User: What surface does this nanobody cover on Gar1, the H/ACA RNA-protein complex protein from Candidatus Bathyarchaeota archaeon?
The target, possibly one domain of the protein: MNRKGVVENLIGSRIAVVKLEGLVGIGSLVLNRARKPVGNVADIIGPVKEPYAVVVLKKDGRDVKKGDMLFFKPRKG
The starting binder: EVQLVESGGGLVQAGGSLRLSCVASGIPNDFFEYAWYRQPPGNERDWVATIVYWTIVRADSVKGRFTVSRDNAKNTLYLQMNSLEPEDTATYYCWDEARAIWGQGTLVTVSS

Folding the sequences together gives this model.
């Protein structure tokens, strides 16, 4: 149930690379600490023991920075 | 000094294809954290695609039509654009995340 991770890098204005505490599904909704949507998971990369989410940020996602904790909402299937 | 130079732009009819290049001069580059953006005339820069390590992510508007690849031996990142539409008319830029630099851009004009 630890569906959270820390932003390790930002690439341009629209991509966050998030180090995950546990695996999440592609397409998962991504939330900030205030429980507001900031994007969706586009891919899972990295070794099995150190998974990262590639997150496509909402166009107005300027409030995501390196070191932020992000939260992932589970999806039905 | 490190510079990014985009090329391959030009005039093309709707439905056509172009391949853009981004050459990173001055250093060998693995293109691990790069992006393509475009700026339509009179509009803001808009995200097109990102390559992050081994993953390519594209904006929904270009999904299925554009692809990104790299040739590290030629120190070049590519944007292959197929099924071009007039809405794809823009100056296309590559972005190097590690160095926080933009290229100077290459103009693509898609005529109907």
């Amino acid at each position: 149930m630890n569906r959270k991770g820390v932003v390790e890098n930002l690439i341009g204005s629209r991509i966050a690379v998030v180090k995950l505490e546990g695996l999440v599904g592609i397409g998962s909704l991504v939330l900030n600490r205030a429980r507001k949507p900031v994007g969706n998971v586009a891919d899972i990369i990295g070794p099995v023991k150190e998974p990262y989410a590639v997150v496509v940020l909402k166009k107005d996602g300027r409030d995501v920075k390196k070191g932020d904790m992000l939260f992932f909402k589970p999806r039905k299937g | 000094e490190v510079q990014l130079v985009e090329s391959g732009g030009g005039l093309v009819q709707a439905g056509g294809s172009l391949r853009l290049s981004c050459v990173a001069s001055g250093i060998p580059n693995d293109f691990f954290e790069y992006a393509w953006y475009r700026q339509p005339p009179g509009n803001e820069r808009d995200w097109v695609a990102t390559i992050v390590y081994w993953t390519i992510v594209r904006a929904d508007s270009v999904k299925g039509r554009f692809t990104v690849s790299r040739d590290n031996a030629k120190n070049t990142l590519y944007l292959q654009m197929n099924s071009l539409e007039p809405e794809d008319t823009a100056t296309y830029y590559c972005w190097d995340e590690a160095r926080a630099i933009w290229g100077q851009g290459t103009l693509v004009t898609v005529s109907s």

Expert: It covers a patch of strands and adjoining loops, where the target's hydrophobic I11, I15, V54 and V56 lie beside its polar N9, S13, R14 and D43. Numbering is sequential along each chain, not by an antibody scheme. All structures and binding outcomes here are predicted, not measured.

User: Take the best design so far as the baseline for each step. The binder's E33, in CDR1, hydrogen-bonds to target N9 and rests on I11. Its E97, in CDR3, touches target I11 and bonds to the G12 backbone. How should E33->M + E97->F rank?

Expert: Below the baseline, by prediction, with no reliable pose. Both replacements remove hydrogen-bonding carboxylates, but neither can be blamed individually.

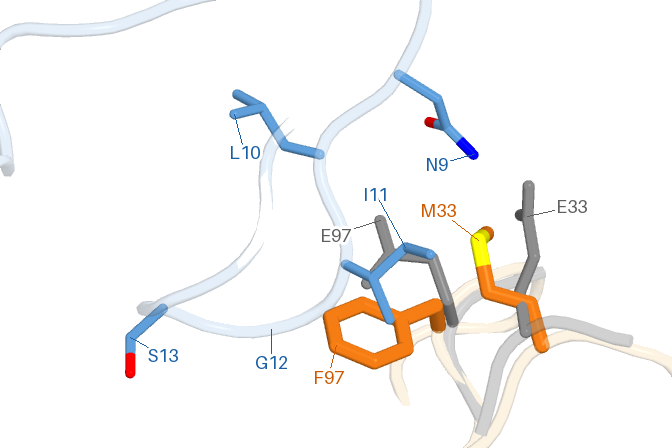
E33->M + E97->F overlaid on the baseline pose near target N9, I11 and G12, with old side chains gray, new ones orange and target residues blue. Here and below, any dashes link polar atoms that lie close in one sampled model; some don't hold up in repeat predictions, and the text doesn't count them.

User: What happens to binding with E33->L alone, at that contact with target N9 and I11?

Expert: Predicted binding deteriorates, and the pose is uncertain. Leucine could suit target I11, but its side chain cannot hydrogen-bond to N9, which may be the cost.

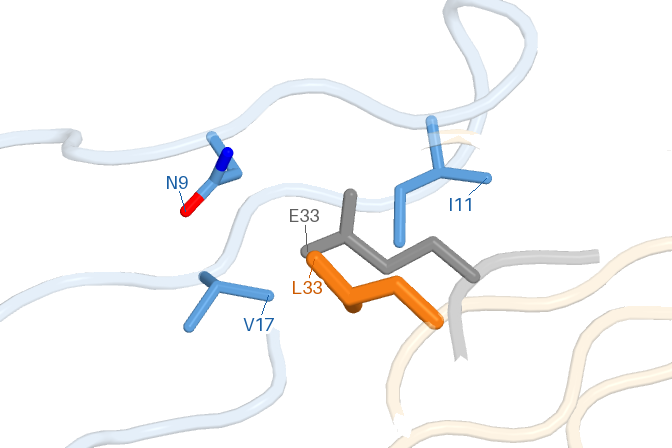
E33->L beside target N9, I11 and V17.

User: The binder's T50, in CDR2, sits against target I11 and I15. Summarise the consequence of T50->S.

Expert: Reduced binding is predicted, without a dependable pose. Serine keeps the hydroxyl but drops the methyl group, which probably supplies the packing against those isoleucines.

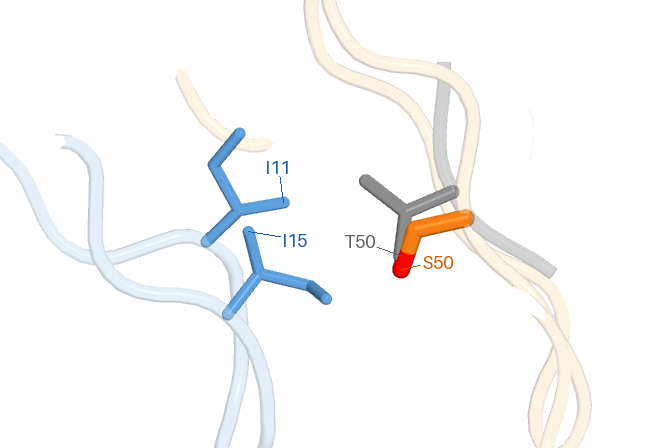
T50->S beside target I11 and I15.

User: What's E33->Q likely to do, where the glutamate bonds to target N9?

Expert: Likely diminish binding; the model settles on no clear arrangement. Glutamine has similar reach and can hydrogen-bond, so the charge, or the carboxylate's strength as an acceptor, may matter.

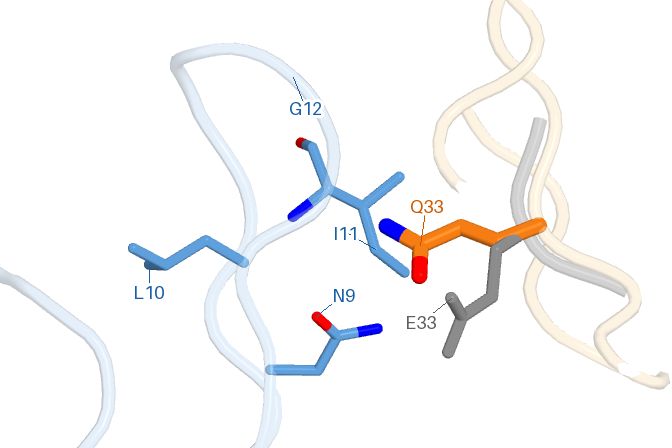
E33->Q overlaid on the baseline pose near target N9 and I11.

User: The binder's V52, in CDR2, contacts target I11 and V54, while its E97 meets target I11 and G12. Where does V52->W + E97->S rank?

Expert: Far below the baseline in the prediction, with no trustworthy pose. Tryptophan may crowd a space that fits valine, and serine shortens the reach toward target G12, but the effects cannot be separated.

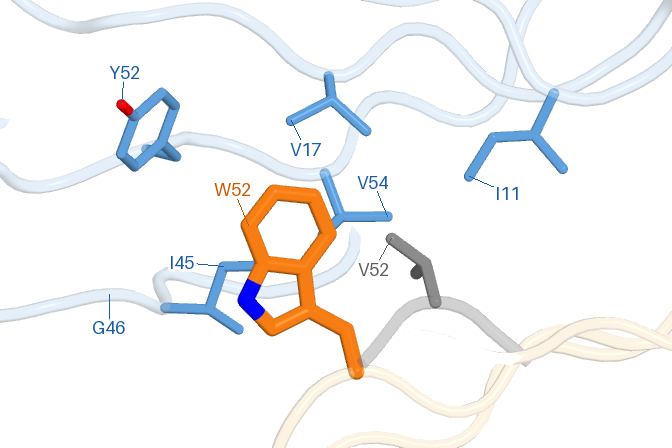
V52->W near the target's I11, V17, I45 and V54.

User: The binder's T55, also in CDR2, lies against target D43 and hydrogen-bonds to it. What happens with T55->I?

Expert: Binding probably deteriorates, and the model cannot place the binder with confidence. Isoleucine puts hydrocarbon beside a carboxylate that presumably needs the lost hydroxyl as a partner.

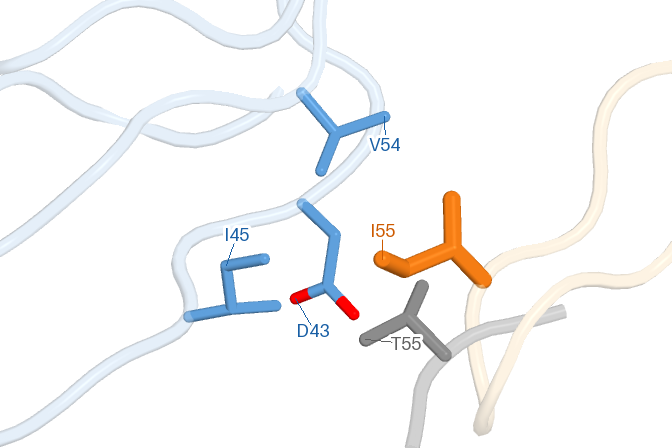
T55->I beside target D43, I45 and V54.

User: Summarise E33->H + T55->R, which changes the partners of target N9 and D43 together.

Expert: Reduced binding is expected, with the pose unresolved. Arginine could in principle pair with target D43, but nothing here shows that, and the other replacement of E33 could account for the loss by itself.

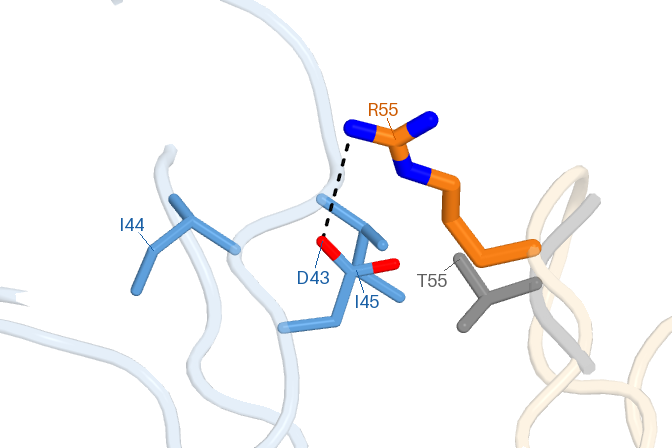
T55->R near target D43, I44 and I45.

User: What's E33->V likely to do at the contact with target N9 and I11?

Expert: Likely weaken binding, and no firm pose emerges. Valine is short and nonpolar, so it too would leave target N9 without its side-chain partner.

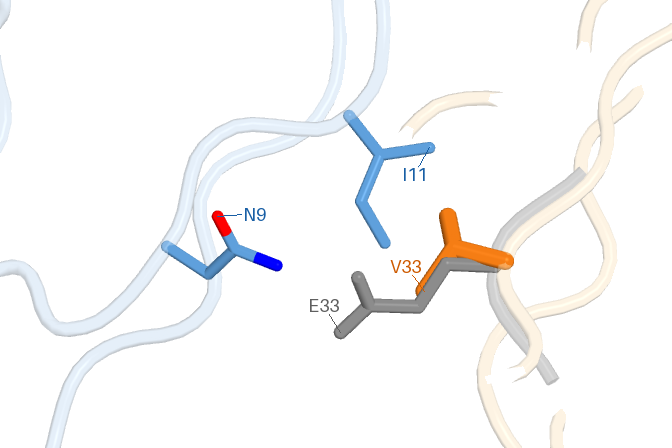
E33->V overlaid on the baseline pose near target N9 and I11.

User: The binder's Y53, in CDR2, only grazes target I45. How should Y53->V rank?

Expert: Far below the baseline, as modelled, and without a convincing pose. So light a contact doesn't explain that. The tyrosine may support the loop's shape, or branched valine may fit the turn poorly.

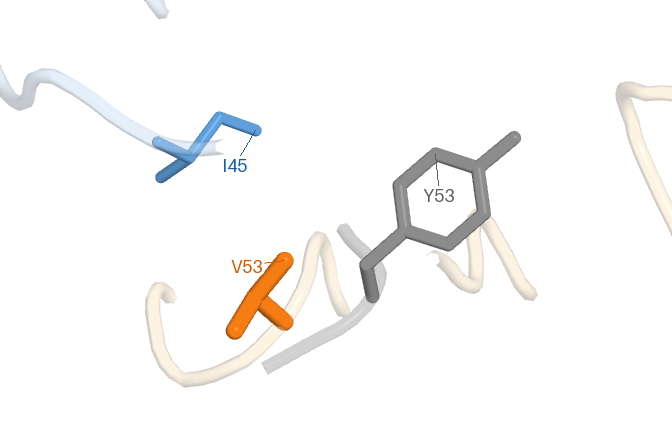
Y53->V near target I45.

User: The binder's V57, in CDR2, nestles against target I15 and A42. What happens with V57->F?

Expert: Predicted binding worsens, and the placement is uncertain. Both residues are hydrophobic, so the ring's size or shape is the likelier problem.

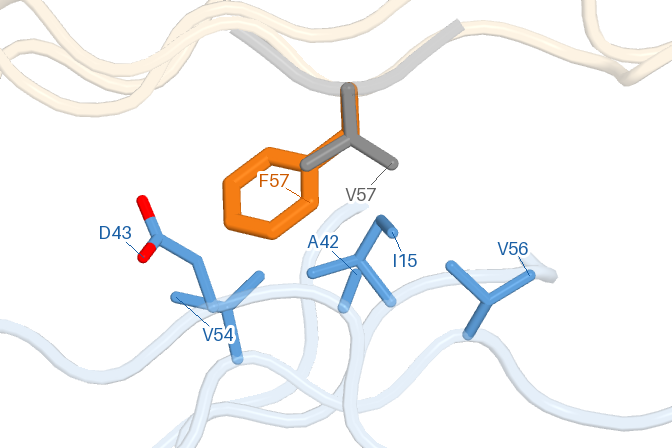
V57->F overlaid on the baseline pose near target I15, A42 and V56.

User: Summarise T55->S, where the threonine touches and bonds to target D43.

Expert: Enhanced binding is predicted, making this the new baseline. Serine keeps both the hydrogen bond and the packing with target D43, so the contacts don't explain the gain. Together with the isoleucine result, it suggests that the hydroxyl is useful and extra hydrocarbon is not.

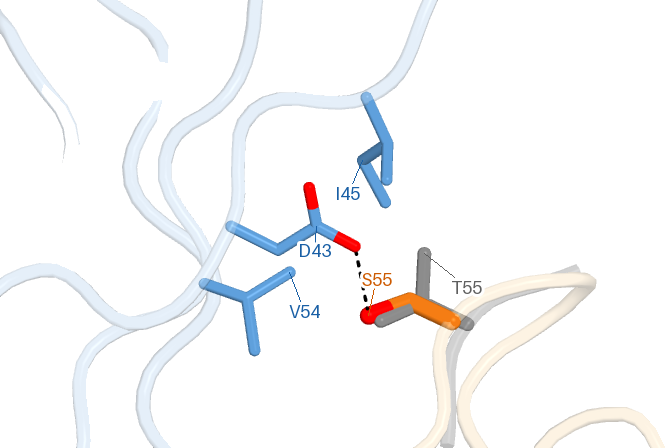
T55->S beside target D43, I45 and V54.

User: What's T50->Y likely to do, where the threonine rests on target I11 and I15?

Expert: Likely diminish binding. The modelled tyrosine keeps those contacts, reaches target G12 and R14, and bonds to the S13 and R14 backbone. However, the binder's Y37 loses its bond to the target S13 side chain, and its W47 and V57 lose touch with target I15. The ring seems to gain contacts at its neighbours' expense.

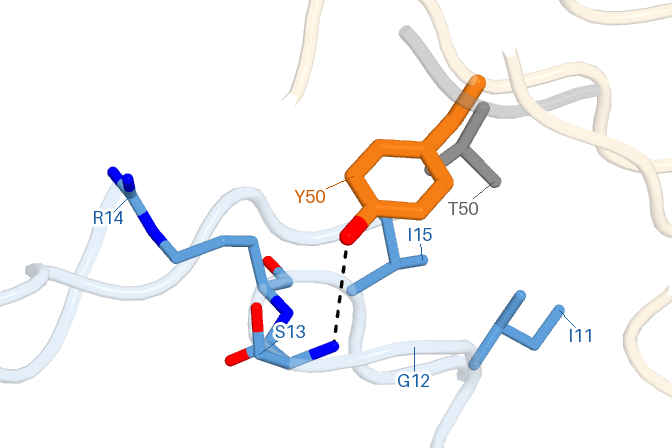
T50->Y beside target I11, G12, S13, R14 and I15.

User: The binder's A98, in CDR3, has no steady contact with the target. How should A98->K rank?

Expert: About level with the baseline, by prediction, so it is not kept at this step. Lysine finds no consistent partner either, as expected of a position outside the interface.

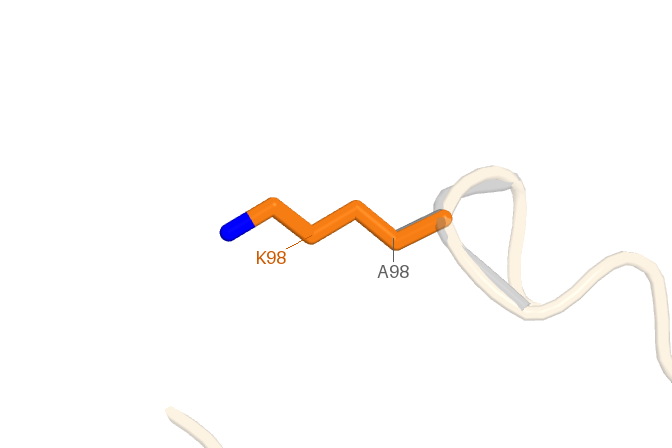
A98->K, with no target residue near enough to be drawn.

User: What happens with T50->D, at the contact with target I11 and I15?

Expert: Predicted binding deteriorates sharply, with no reliable pose. Pressing a carboxylate against isoleucines would strip away its water without offering a compensating partner, a plausible reason for so large a loss.

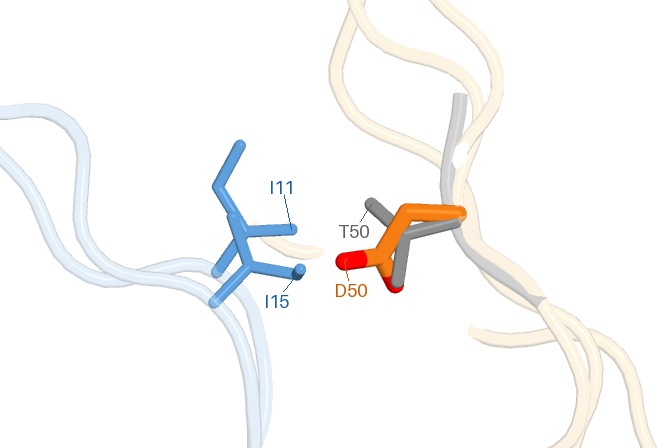
T50->D overlaid on the baseline pose near target I11 and I15.

User: The binder's W95, at the base of CDR3, lies on target G12, while its A98 makes no lasting contact. Summarise W95->H + A98->K.

Expert: Enhanced binding is predicted, and both replacements join the baseline. Neither new residue contacts the target steadily. The binder's Y37 also loses its bonds to target S13, and its T50 loses contact with target I11, so the contacts don't explain the gain. Since A98->K alone was neutral, W95->H is the likelier cause, perhaps by relieving crowding, though the two could act together.

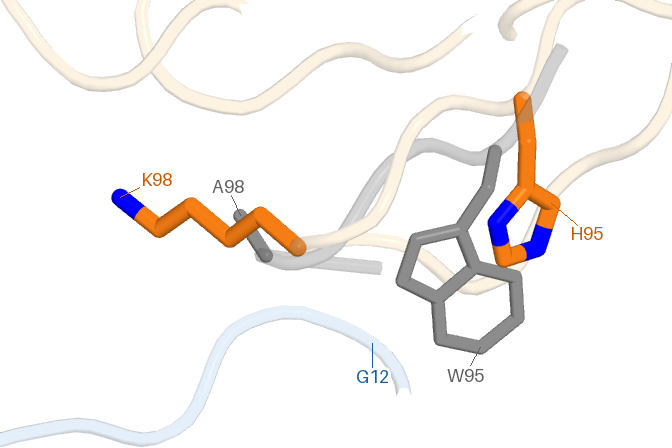
W95->H + A98->K, with target G12.

User: In this baseline the binder's E97 just leans on target I11. What's E97->G likely to do?

Expert: Likely enhance binding, so it is carried forward. The glycine backbone hydrogen-bonds to target N9. The binder's framework Y37 now touches target G12 and bonds to the I11 and S13 backbone, while its V52 and V57 let go of target I11 and I15, respectively. Removing the side chain may let the binder settle differently, with its main chain closer to the target.

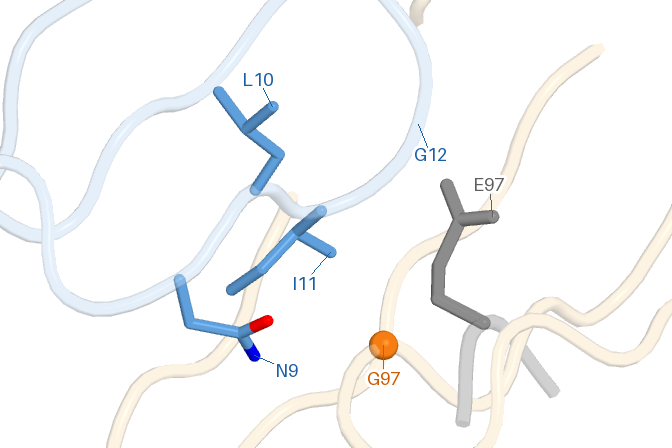
E97->G beside target N9, L10, I11 and G12.

User: The binder's T50 now contacts both target I11 and I15 again. Where does T50->V rank?

Expert: Above the baseline in the prediction, and it is kept. Valine holds both contacts, and the binder's framework W102 gains one with target G12. Exchanging hydroxyl for methyl preserves the shape while better matching the isoleucines. That reading also fits the earlier losses: serine is too small, aspartate charged and tyrosine too large.

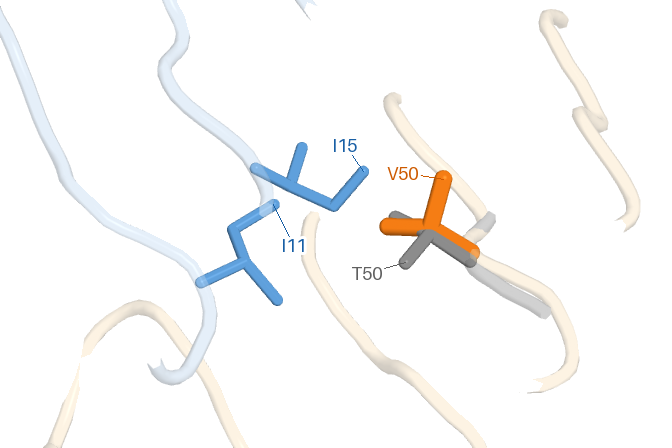
T50->V beside target I11 and I15.

User: The binder's E33 still bonds to target N9 and touches I11. What happens with E33->Y?

Expert: Binding probably deteriorates. Tyrosine lies against both residues but makes no hydrogen bond to N9. The binder's G97 also loses its bond to target N9, and its W54 comes away from target I45 and G46. Packing apparently cannot substitute for the carboxylate here.

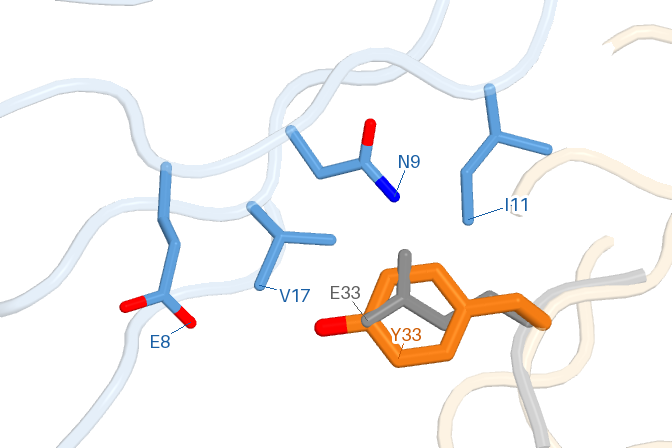
E33->Y beside target E8, N9, I11 and V17.

User: Which design is best overall?

Expert: The one carrying T50->V + T55->S + W95->H + E97->G + A98->K. It has a confidently modelled interface and is predicted to bind far better than the start.
Its sequence: EVQLVESGGGLVQAGGSLRLSCVASGIPNDFFEYAWYRQPPGNERDWVAVIVYWSIVRADSVKGRFTVSRDNAKNTLYLQMNSLEPEDTATYYCHDGKRAIWGQGTLVTVSS

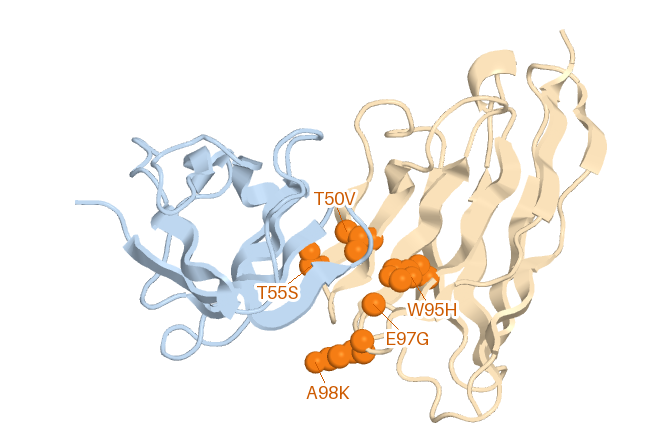
The final complex, with the target pale blue, the binder pale orange and side chains that differ from the start as orange spheres.

User: What does this target want from a binder?

Expert: The predictions favor compact hydrophobic side chains over its nonpolar patch. In the final model, the binder's V50 meets target I11 and I15, its V52 meets target V17, I45 and V54, and its V57 meets target A42. The binder's W47 covers target R14, I15 and V56, and its W54 covers target I45 and G46, though neither tryptophan was varied.

Around that patch, they favor precise polar partners: glutamate at binder position 33 and a glycine backbone at 97 for target N9, and serine at 55 for target D43. The binder's H95 ends up touching target I11 and bonding to the G12 backbone, while its Y37 bonds to the backbone of target I11, S13 and R14. Framework acids add salt bridges, from binder E44 to target R62 and from binder D46 to target R14 and K59, although their contribution is untested.

The predictions argue against giving up the binder's E33, putting an aromatic ring at 50 or 57, placing an acid or a smaller polar residue at 50, and removing the hydroxyl at 55. They also favor keeping the binder's Y53, despite how little it touches the target.